# A nanobody against the TfoX N-terminal domain-containing protein from Bauldia

Target sequence: MPKTLLTDDENPDLAAWRHLADDLVANESGVERGRMMSSDAVKFGGKVFAFYTTKGKFAGLGVKLGRDIDVFSLGLSEWEYLAPFKSKPPMMDWILIGPKDRARWPDMARFALDMMRAANKLEAARKMGKK

Starting nanobody: EVQLVESGGGLVQPGRSLTLSCAASGFTFSRYLMGWYRQAPGKQRELVAAIYRGLTMYADSVKGRFTISRDNAKNSIYLQMNSLRPEDTALYYCARALFGRLDEPDVWGQGTQVTVSS

Modelled complex:
């Protein structure tokens, strides 16, 4: 075991992410493991919809929920809009959900998957139908 | 027993509005993703709108015209349909879905007919 890396037993947030990512790949059609820059991620149709990071205000689950939602109504205790670069505005279609809401991670990732599937279906239809 | 009962359908002229209601029973309503689906004659059933708390999704064809809402105290969801068009004519279904499975709802209502015609 590397000295600078925690095992799943020593980092329950990373363990929860790994179990979620494995479960999504195993049980959700079209989901594959991938990367979001340096972060472990899951993809559908070649596009990331969820990832795990330690680089935000807190370690957590990043999910793509779109910019048209009322995030405040979700009742999350610990979240922020994704802002990977201080010189740029936050990415308003992504949120980072902290460990206080770890129990919510599976449902939020699966809702992001629903949104990605809908977006991918629309994109595929546009490419197929030139009418 | 799990039940979803739609109401509020009818015959309306183009450009008018309708509100559909769906009353749910037999399950812990607040825990589920809920949606409105429709099936026009000769077409496959399609998602119209879905809701979980403040998270909503809409089909592109209805964005800006339809609004889904939810009242957990009444175990109900609603679909406000404005600026109705003939192509909105369909049998409208309320449905319950697991997260990640909006394309495969696990409980369906019986449907309520909406007909938009001059």
């Amino acid at each position: 075991m590397p000295k600078t890396l925690l095992t799943d037993d020593e980092n329950p947030d990373l363990a929860a992410w790994r179990h979620l990512a494995d479960d999504l790949v195993a049980n959700e059609s079209g989901v594959e493991r991938g990367r979001m820059m340096s972060s472990d991620a899951v993809k559908f149709g070649g596009k990331v919809f969820a990832f795990y990071t330690t680089k935000g205000k807190f370690a957590g689950l990043g999910v793509k929920l779109g910019r048209d939602i009322d995030v405040f109504s979700l009742g999350l205790s610990e979240w922020e809009y994704l802002a990977p670069f201080k010189s740029k505005p936050p990415m308003m279609d992504w949120i980072l959900i902290g460990p206080k809401d770890r129990a919510r991670w599976p449902d939020m990732a699966r809702f992001a998957l629903d949104m990605m599937r809908a977006a991918n279906k629309l994109e595929a239809a546009r490419k197929m139908g030139k009418k | 027993e799990v039940q979803l009962v739609e109401s509020g359908g009818g015959l309306v002229q183009p450009g008018r509005s309708l509100t559909l209601s769906c009353a749910a029973s037999g399950f812990t309503f607040s825990r589920y993703l809920m949606g409105w689906y429709r099936q026009a004659p000769g077409k496959q059933r399609e998602l119209v709108a879905a809701i979980y708390r403040g998270l909503t999704m809409y089909a592109d064809s209805v964005k800006g015209r339809f609004t889904i809402s939810r009242d957990n105290a009444k175990n109900s969801i609603y679909l406000q349909m404005n600026s109705l068009r003939p192509e909105d004519t369909a049998l409208y279904y309320c449905a319950r879905a697991l997260f990640g499975r909006l394309d495969e709802p696990d409980v369906w209502g019986q449907g309520t007919q909406v007909t938009v015609s001059s």

Nothing here was measured; structures and binding effects alike were predicted.

## CDR3 and CDR2 along the target's helices

The first trial was Leu102Ile in the nanobody's CDR3 (numbering is sequential along each chain), and the verdict was a large predicted loss. Leu102 had rested against target Asp114 and hydrogen-bonded to it through its backbone. The variant could not be placed reliably on the target. Isoleucine branches closer to the backbone and may have strained the loop in this setting, but the contacts did not explain so large an effect.

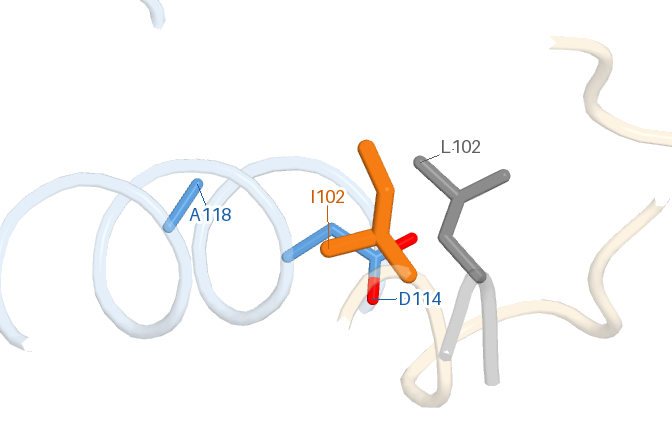
Leu102Ile beside target Asp114 and Ala118, with the old side chain gray, the new one orange and target residues blue. In every panel, a dashed line is a polar contact in that particular model; the text counts only contacts that most of the models share.

As a result of Arg53Gln, Leu102Thr and Asp103Thr, predicted affinity fell far below that of the starting design. In CDR2, Arg53 had leaned on target Leu74 and bonded to its backbone, despite the like charge of target Arg104 nearby. In CDR3, Leu102 had lain against target Asp114, while Asp103 only grazed target Arg117. No dependable complex emerged, and the three edits could not be separated.

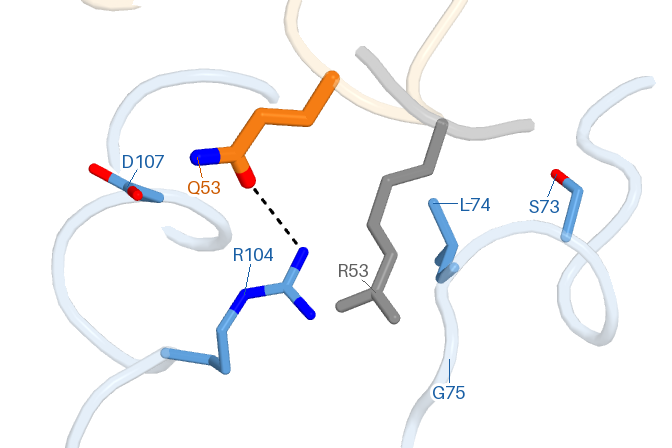
Arg53Gln near target Ser73, Leu74, Arg104 and Asp107.

With Gly100Gln, binding was expected to drop sharply from the starting level. The backbone of Gly100 had hydrogen-bonded to target Asp114, Arg117 and the backbone of Arg110, whereas the variant found no convincing position. Such a close approach probably depended on glycine's small size or conformational freedom.

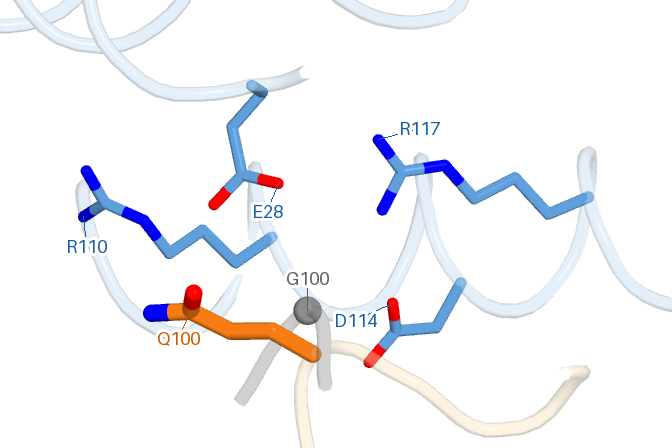
Gly100Gln among target Glu28, Arg110, Asp114 and Arg117.

For Leu55Phe, Phe99Arg and Arg101Lys, the verdict was a heavy predicted loss, with no trustworthy pose. Leu55 had occupied a hydrophobic patch formed by target Leu65, Ile69, Leu74, Met108 and Phe111. Phe99 had covered target Asp107, Arg110 and Phe111, and Arg101 had made a salt bridge to target Glu28 and a hydrogen bond to the backbone of target Asn27. Crowding at 55, a charge at 99 or lysine's shorter reach at 101 could each have contributed.

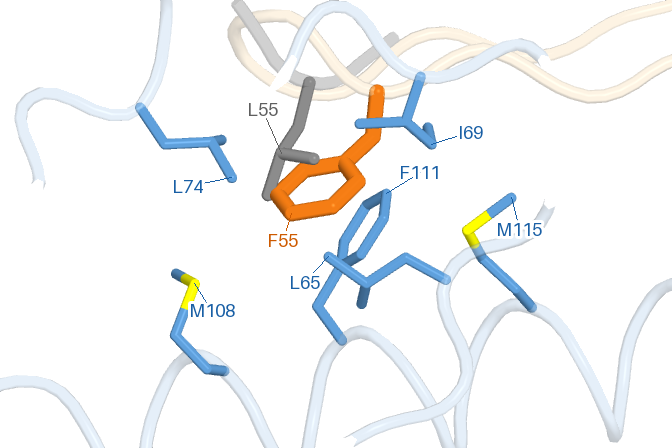
Leu55Phe with target Leu65, Ile69, Leu74, Met108 and Phe111.

Following Arg53Met, Arg101Tyr and Asp103Gln, computed affinity decreased steeply, and the binding geometry became uncertain. Methionine could not reproduce an arginine side chain's hydrogen bonding near target Leu74, nor could tyrosine form a salt bridge with target Glu28. Asp103 had little contact to lose, although no single edit could be blamed.

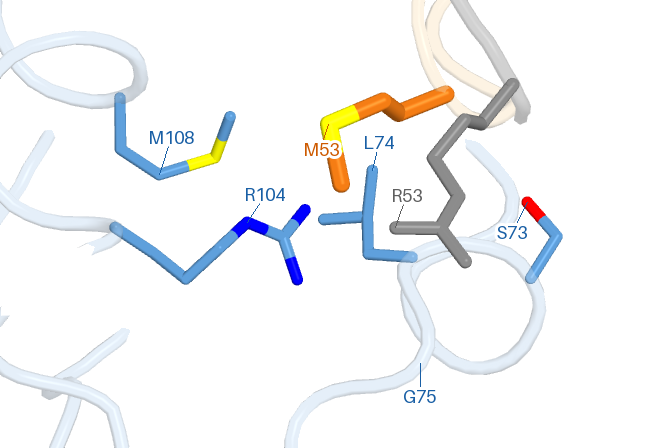
Arg53Met, laid onto the earlier pose, near target Leu74, Arg104 and Met108.

Once Leu33Asp, Arg53His and Gly54Arg were introduced, binding was expected to be far weaker than at the start. Leu33, in CDR1, had touched target Phe111, an unpromising neighbor for a carboxylate. Arg53 had contacted target Leu74, and the backbone of Gly54 had bonded to target Asp70 and Ser73. The edits may have disturbed both loops, but there was no reliable complex to inspect.

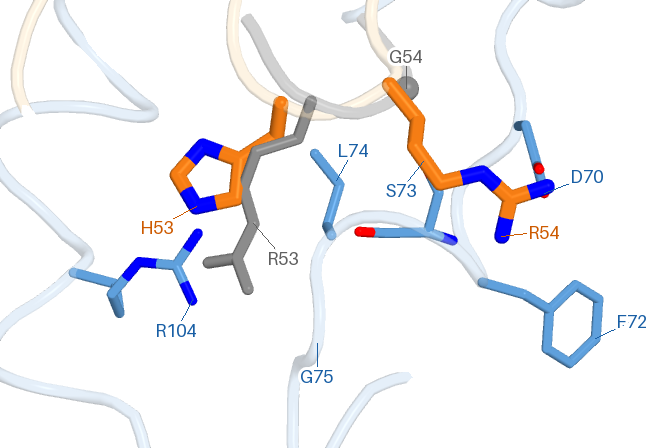
Arg53His and Gly54Arg, laid onto the earlier pose, near target Asp70, Ser73, Leu74 and Arg104.

## The surface around target Asp107 and Phe111

Gly54Thr, Thr56Leu and Phe99Asn together were judged a large predicted loss, and the nanobody had no well-defined placement. Thr56 had only brushed target Ile69 and Met115. The likelier costs were a branched residue where Gly54 had approached target Asp70, and a small polar amide where Phe99 had met target Phe111, though neither was tested alone.

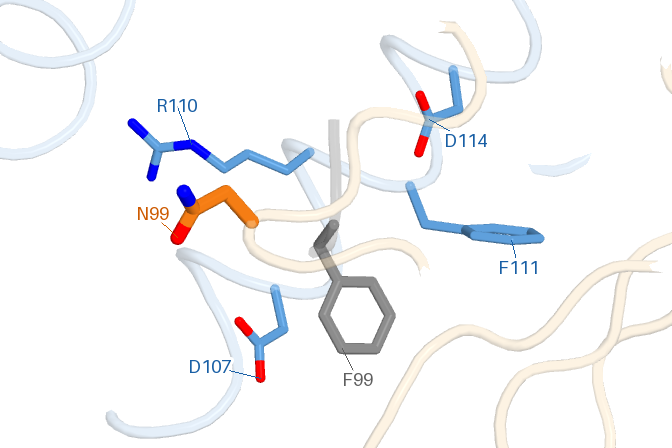
Phe99Asn, laid onto the earlier pose, facing target Asp107, Arg110 and Phe111.

As a result of Arg53Glu, Gly54Ile and Phe99Tyr, modelled affinity dropped greatly, leaving the starting nanobody as the best design so far. These edits reversed a charge near target Arg104, added bulk beside target Asp70 and Ser73, and put a hydroxyl on the ring facing target Phe111. Without a credible pose, their individual effects remained unresolved.

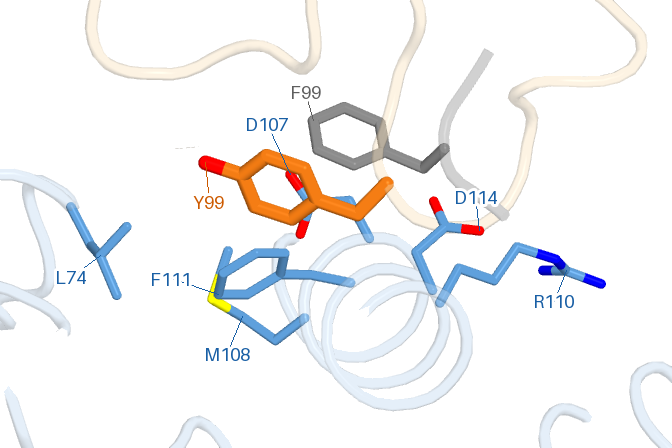
Phe99Tyr with target Asp107, Met108, Arg110 and Phe111.

With Phe99Leu alone, binding was expected to increase greatly, and the edit was carried forward. Leu99 kept the contacts with target Asp107, Arg110 and Phe111, while the surrounding interface adjusted. Nanobody Tyr52 gained a hydrogen bond to target Asp107 and packing against both that residue and Phe111. Meanwhile Arg53 let go of target Leu74, and Gly54 lost its backbone bond to target Asp70. The smaller, still hydrophobic side chain apparently let CDR2 settle better against the helix.

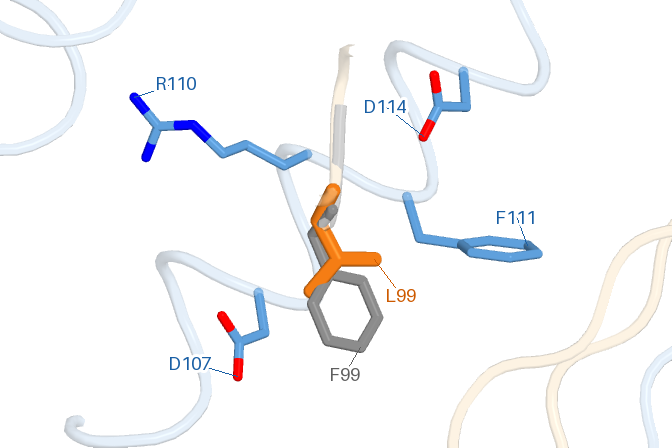
Phe99Leu facing target Asp107, Arg110, Phe111 and Asp114.

On that design, Leu33Asn, Thr56Met and Leu99Lys drew a verdict of severe predicted loss. Both leucines had pressed against target Phe111, which Thr56 scarcely reached. The variant could not be positioned with confidence, plausibly because an amide and a charged amine made poor replacements for the hydrocarbon around that ring.

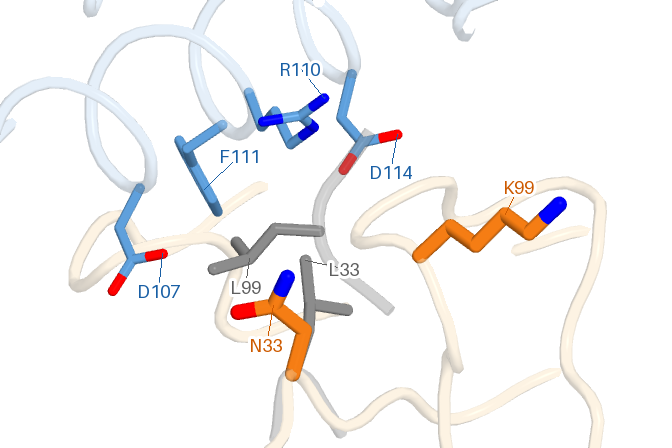
Leu99Lys and Leu33Asn, laid onto the earlier pose, near target Asp107, Arg110 and Phe111.

As a result of Arg53Glu by itself, predicted affinity increased, and this became the best design so far. Arg53 had sat close to the positive charge of target Arg104; Glu53 formed a salt bridge with it. Turning repulsion into attraction seemingly outweighed the new proximity to negatively charged target Asp107. The same edit had appeared in an earlier losing trio, a reminder that a combination says little about each member.

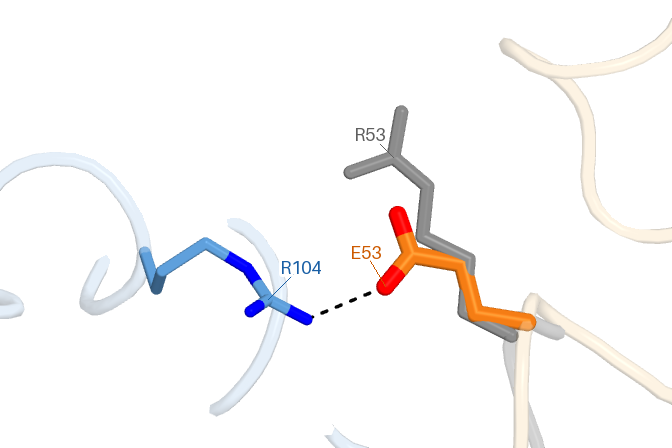
Arg53Glu beside target Arg104.

Once Leu99Tyr was made, binding was expected to fall far below that of the best design so far. Tyr99 still lay against target Asp107 and Arg110 but had lost Phe111. Taken with the gain from replacing phenylalanine, this suggested that leucine fitted the site better than an aromatic ring did.

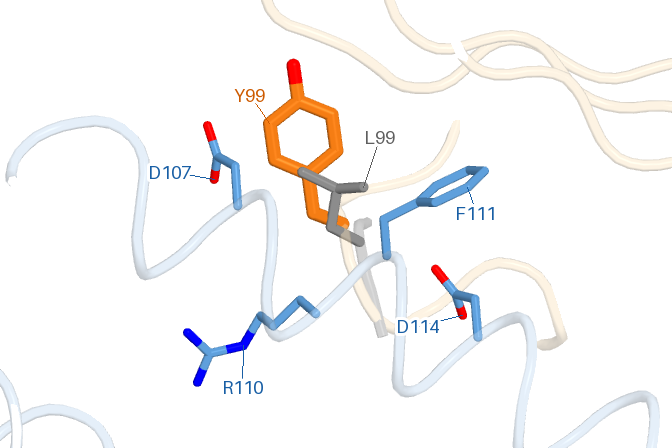
Leu99Tyr facing target Asp107, Arg110, Phe111 and Asp114.

## CDR3 and the target from Asp114 to Met128

For Leu98Asn, Leu102Ile and Asp103Trp, the verdict was a predicted gain, and all three joined Leu99 and Glu53 in the best design so far. Where Asp103 had hardly reached the target, Trp103 hydrogen-bonded to the backbone of target Arg117 and spread across that residue, Ala118, Glu123, Ala124, Lys127 and Met128. Ile102 retained the contacts with target Asp114 and added Arg117, while position 98 stayed at the margin. Nanobody Gln44, Arg45 and Glu104 gained packing against target Ala125, Met128 and Lys127, respectively, although Gly100 lost its bond to target Arg110.

The broad indole, well suited to alanines and the aliphatic parts of long side chains, was the most plausible source of the gain, but no variant isolated it. Leu102Ile had been strongly disfavored alone in the starting design, so its cost was evidently either offset or dependent on context.

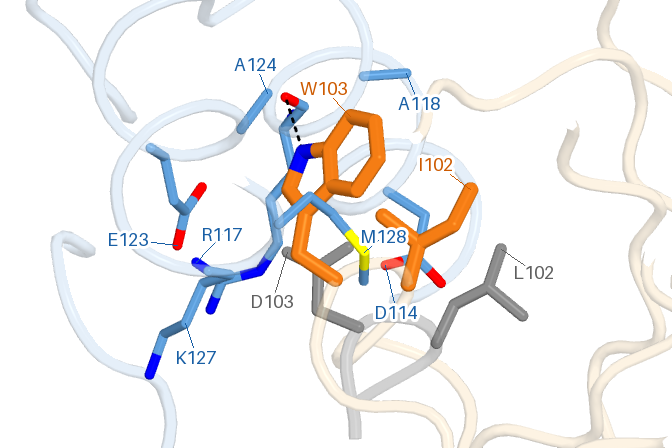
Asp103Trp and Leu102Ile with target Asp114, Arg117, Ala118, Glu123, Ala124, Lys127 and Met128.

## The hydrophobic patch and the neighboring CDR3 contacts

Following Gly54Lys, Leu55His and Gly100Ala, computed affinity decreased sharply, and no secure pose remained. Gly54 was by then only in light contact, but Leu55 had nestled among target Ile69, Leu74, Met108 and Phe111, and the Gly100 backbone had bonded to target Asp114 and Arg117. A polar imidazole in that patch or a methyl group in the tight CDR3 approach could have been responsible, as could the new lysine.

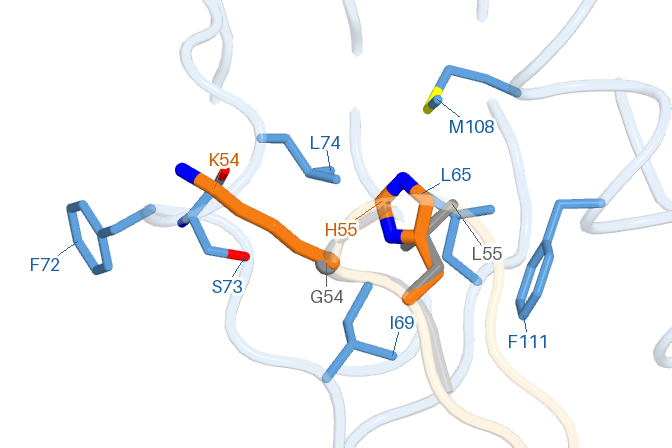
Leu55His and Gly54Lys, laid onto the earlier pose, near target Ile69, Ser73, Leu74, Met108 and Phe111.

With Met57Leu, Leu99Gly and Gly100Leu, binding was expected to be much weaker than for the best design so far. Met57 had stretched over target Phe111, Asp114 and Met115. The CDR3 edits removed the side chain that met target Asp107, Arg110 and Phe111, and added one where the backbone approached target Asp114. That probably exchanged useful packing for crowding, though the modelled complex was too uncertain to show it.

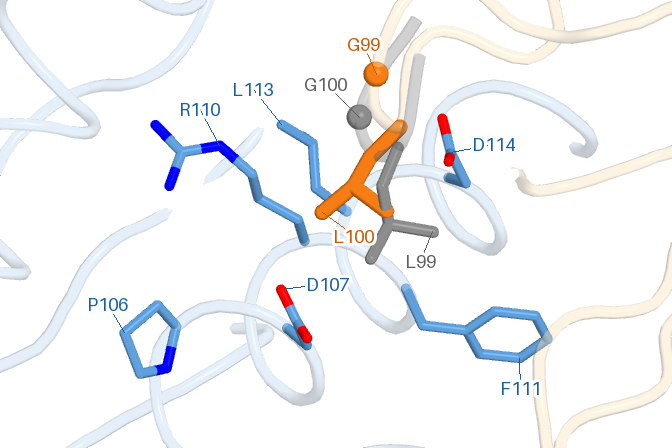
Gly100Leu and Leu99Gly, laid onto the earlier pose, near target Asp107, Arg110, Phe111 and Asp114.

Leu99Val, Glu104Asp and Pro105Leu were judged a large predicted loss, again without a reliable placement. Valine shortened the reach toward target Phe111, and aspartate shortened the side chain that had formed a salt bridge with target Lys127. Pro105 had touched target Met128 and may also have stiffened the loop. Any of these changes could have mattered.

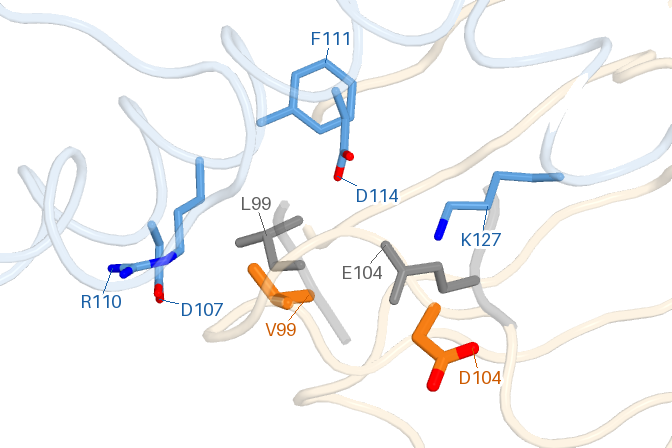
Leu99Val and Glu104Asp, laid onto the earlier pose, with target Asp107, Arg110, Phe111 and Lys127.

As a result of Ile102Lys, predicted affinity fell steeply. Ile102 had lain against target Asp114 and Arg117, with a backbone bond to the former. Rather than pairing with the aspartate, Lys102 made only a backbone hydrogen bond to target Lys121, with the nanobody in a different pose. Lost packing and repulsion from target Arg117 were possible causes.

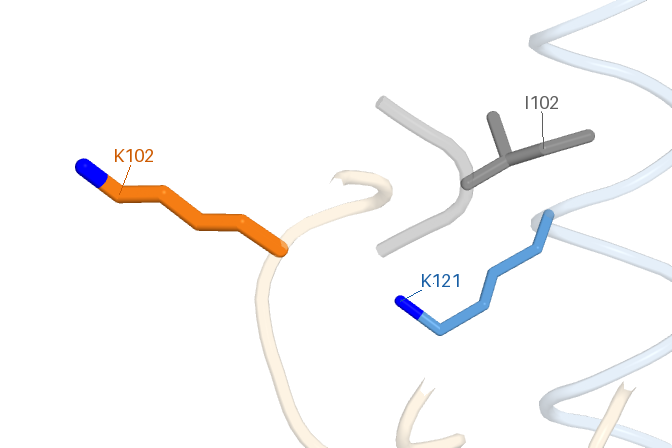
Ile102Lys near target Lys121, with the old binder laid onto the new pose.

Once Leu55Trp was introduced, binding was expected to decrease greatly, and the edit was not kept. Trp55 retained target Phe111 and reached Met115 but gave up target Ile69, Leu74 and Met108. The pose shifted, separating nanobody Leu33, Gln44 and Arg45 from target Phe111, Ala125 and Met128, respectively. The indole seemed too large for the space that leucine had filled.

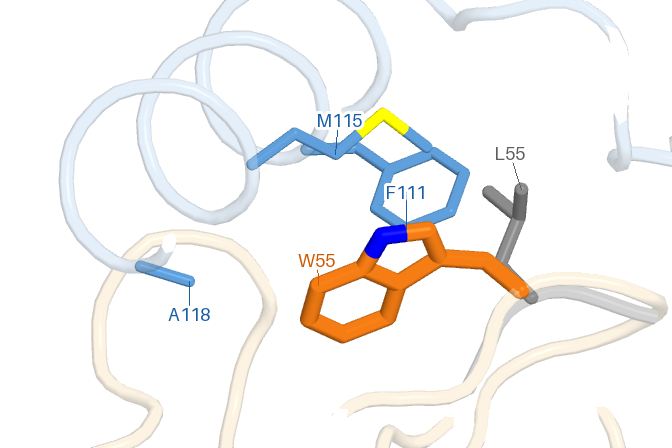
Leu55Trp near target Phe111, Met115 and Ala118, with the old binder laid onto the new pose.

## The whole interface

The best design overall carried Arg53Glu, Leu98Asn, Phe99Leu, Leu102Ile and Asp103Trp, and was predicted to bind far better than the starting nanobody.

Final sequence: EVQLVESGGGLVQPGRSLTLSCAASGFTFSRYLMGWYRQAPGKQRELVAAIYEGLTMYADSVKGRFTISRDNAKNSIYLQMNSLRPEDTALYYCARANLGRIWEPDVWGQGTQVTVSS

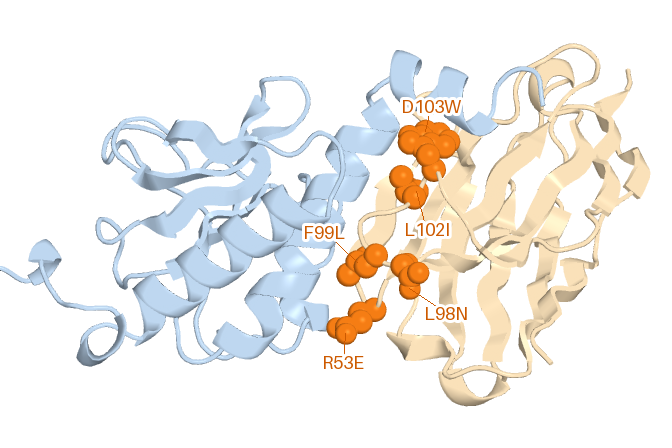
The final complex, with the target pale blue, the binder pale orange and the side chains that differ from the start as orange spheres.

The predictions favored medium-sized hydrophobic side chains around target Phe111, supplied by nanobody Leu33, Leu55, Met57 and Leu99. Polar contacts bordered this core: Tyr52 bonded to target Asp107, an acid at 53 paired with target Arg104, and Arg101 and Glu104 formed salt bridges to target Glu28 and Lys127. In CDR3, the favored arrangement had glycine at 100 and an aliphatic residue at 102 against target Asp114 and Arg117. It also had tryptophan at 103 extending toward target Met128, though that edit was tested only in combination.

The single edits argued against aromatic rings at nanobody position 99, tryptophan at 55, glutamine at 100 and lysine at 102, where even isoleucine was accepted only alongside other changes. On the weaker evidence of combined edits, the predictions also discouraged replacing Gly54 or Arg101, or exchanging the leucines around target Phe111 for polar or charged residues.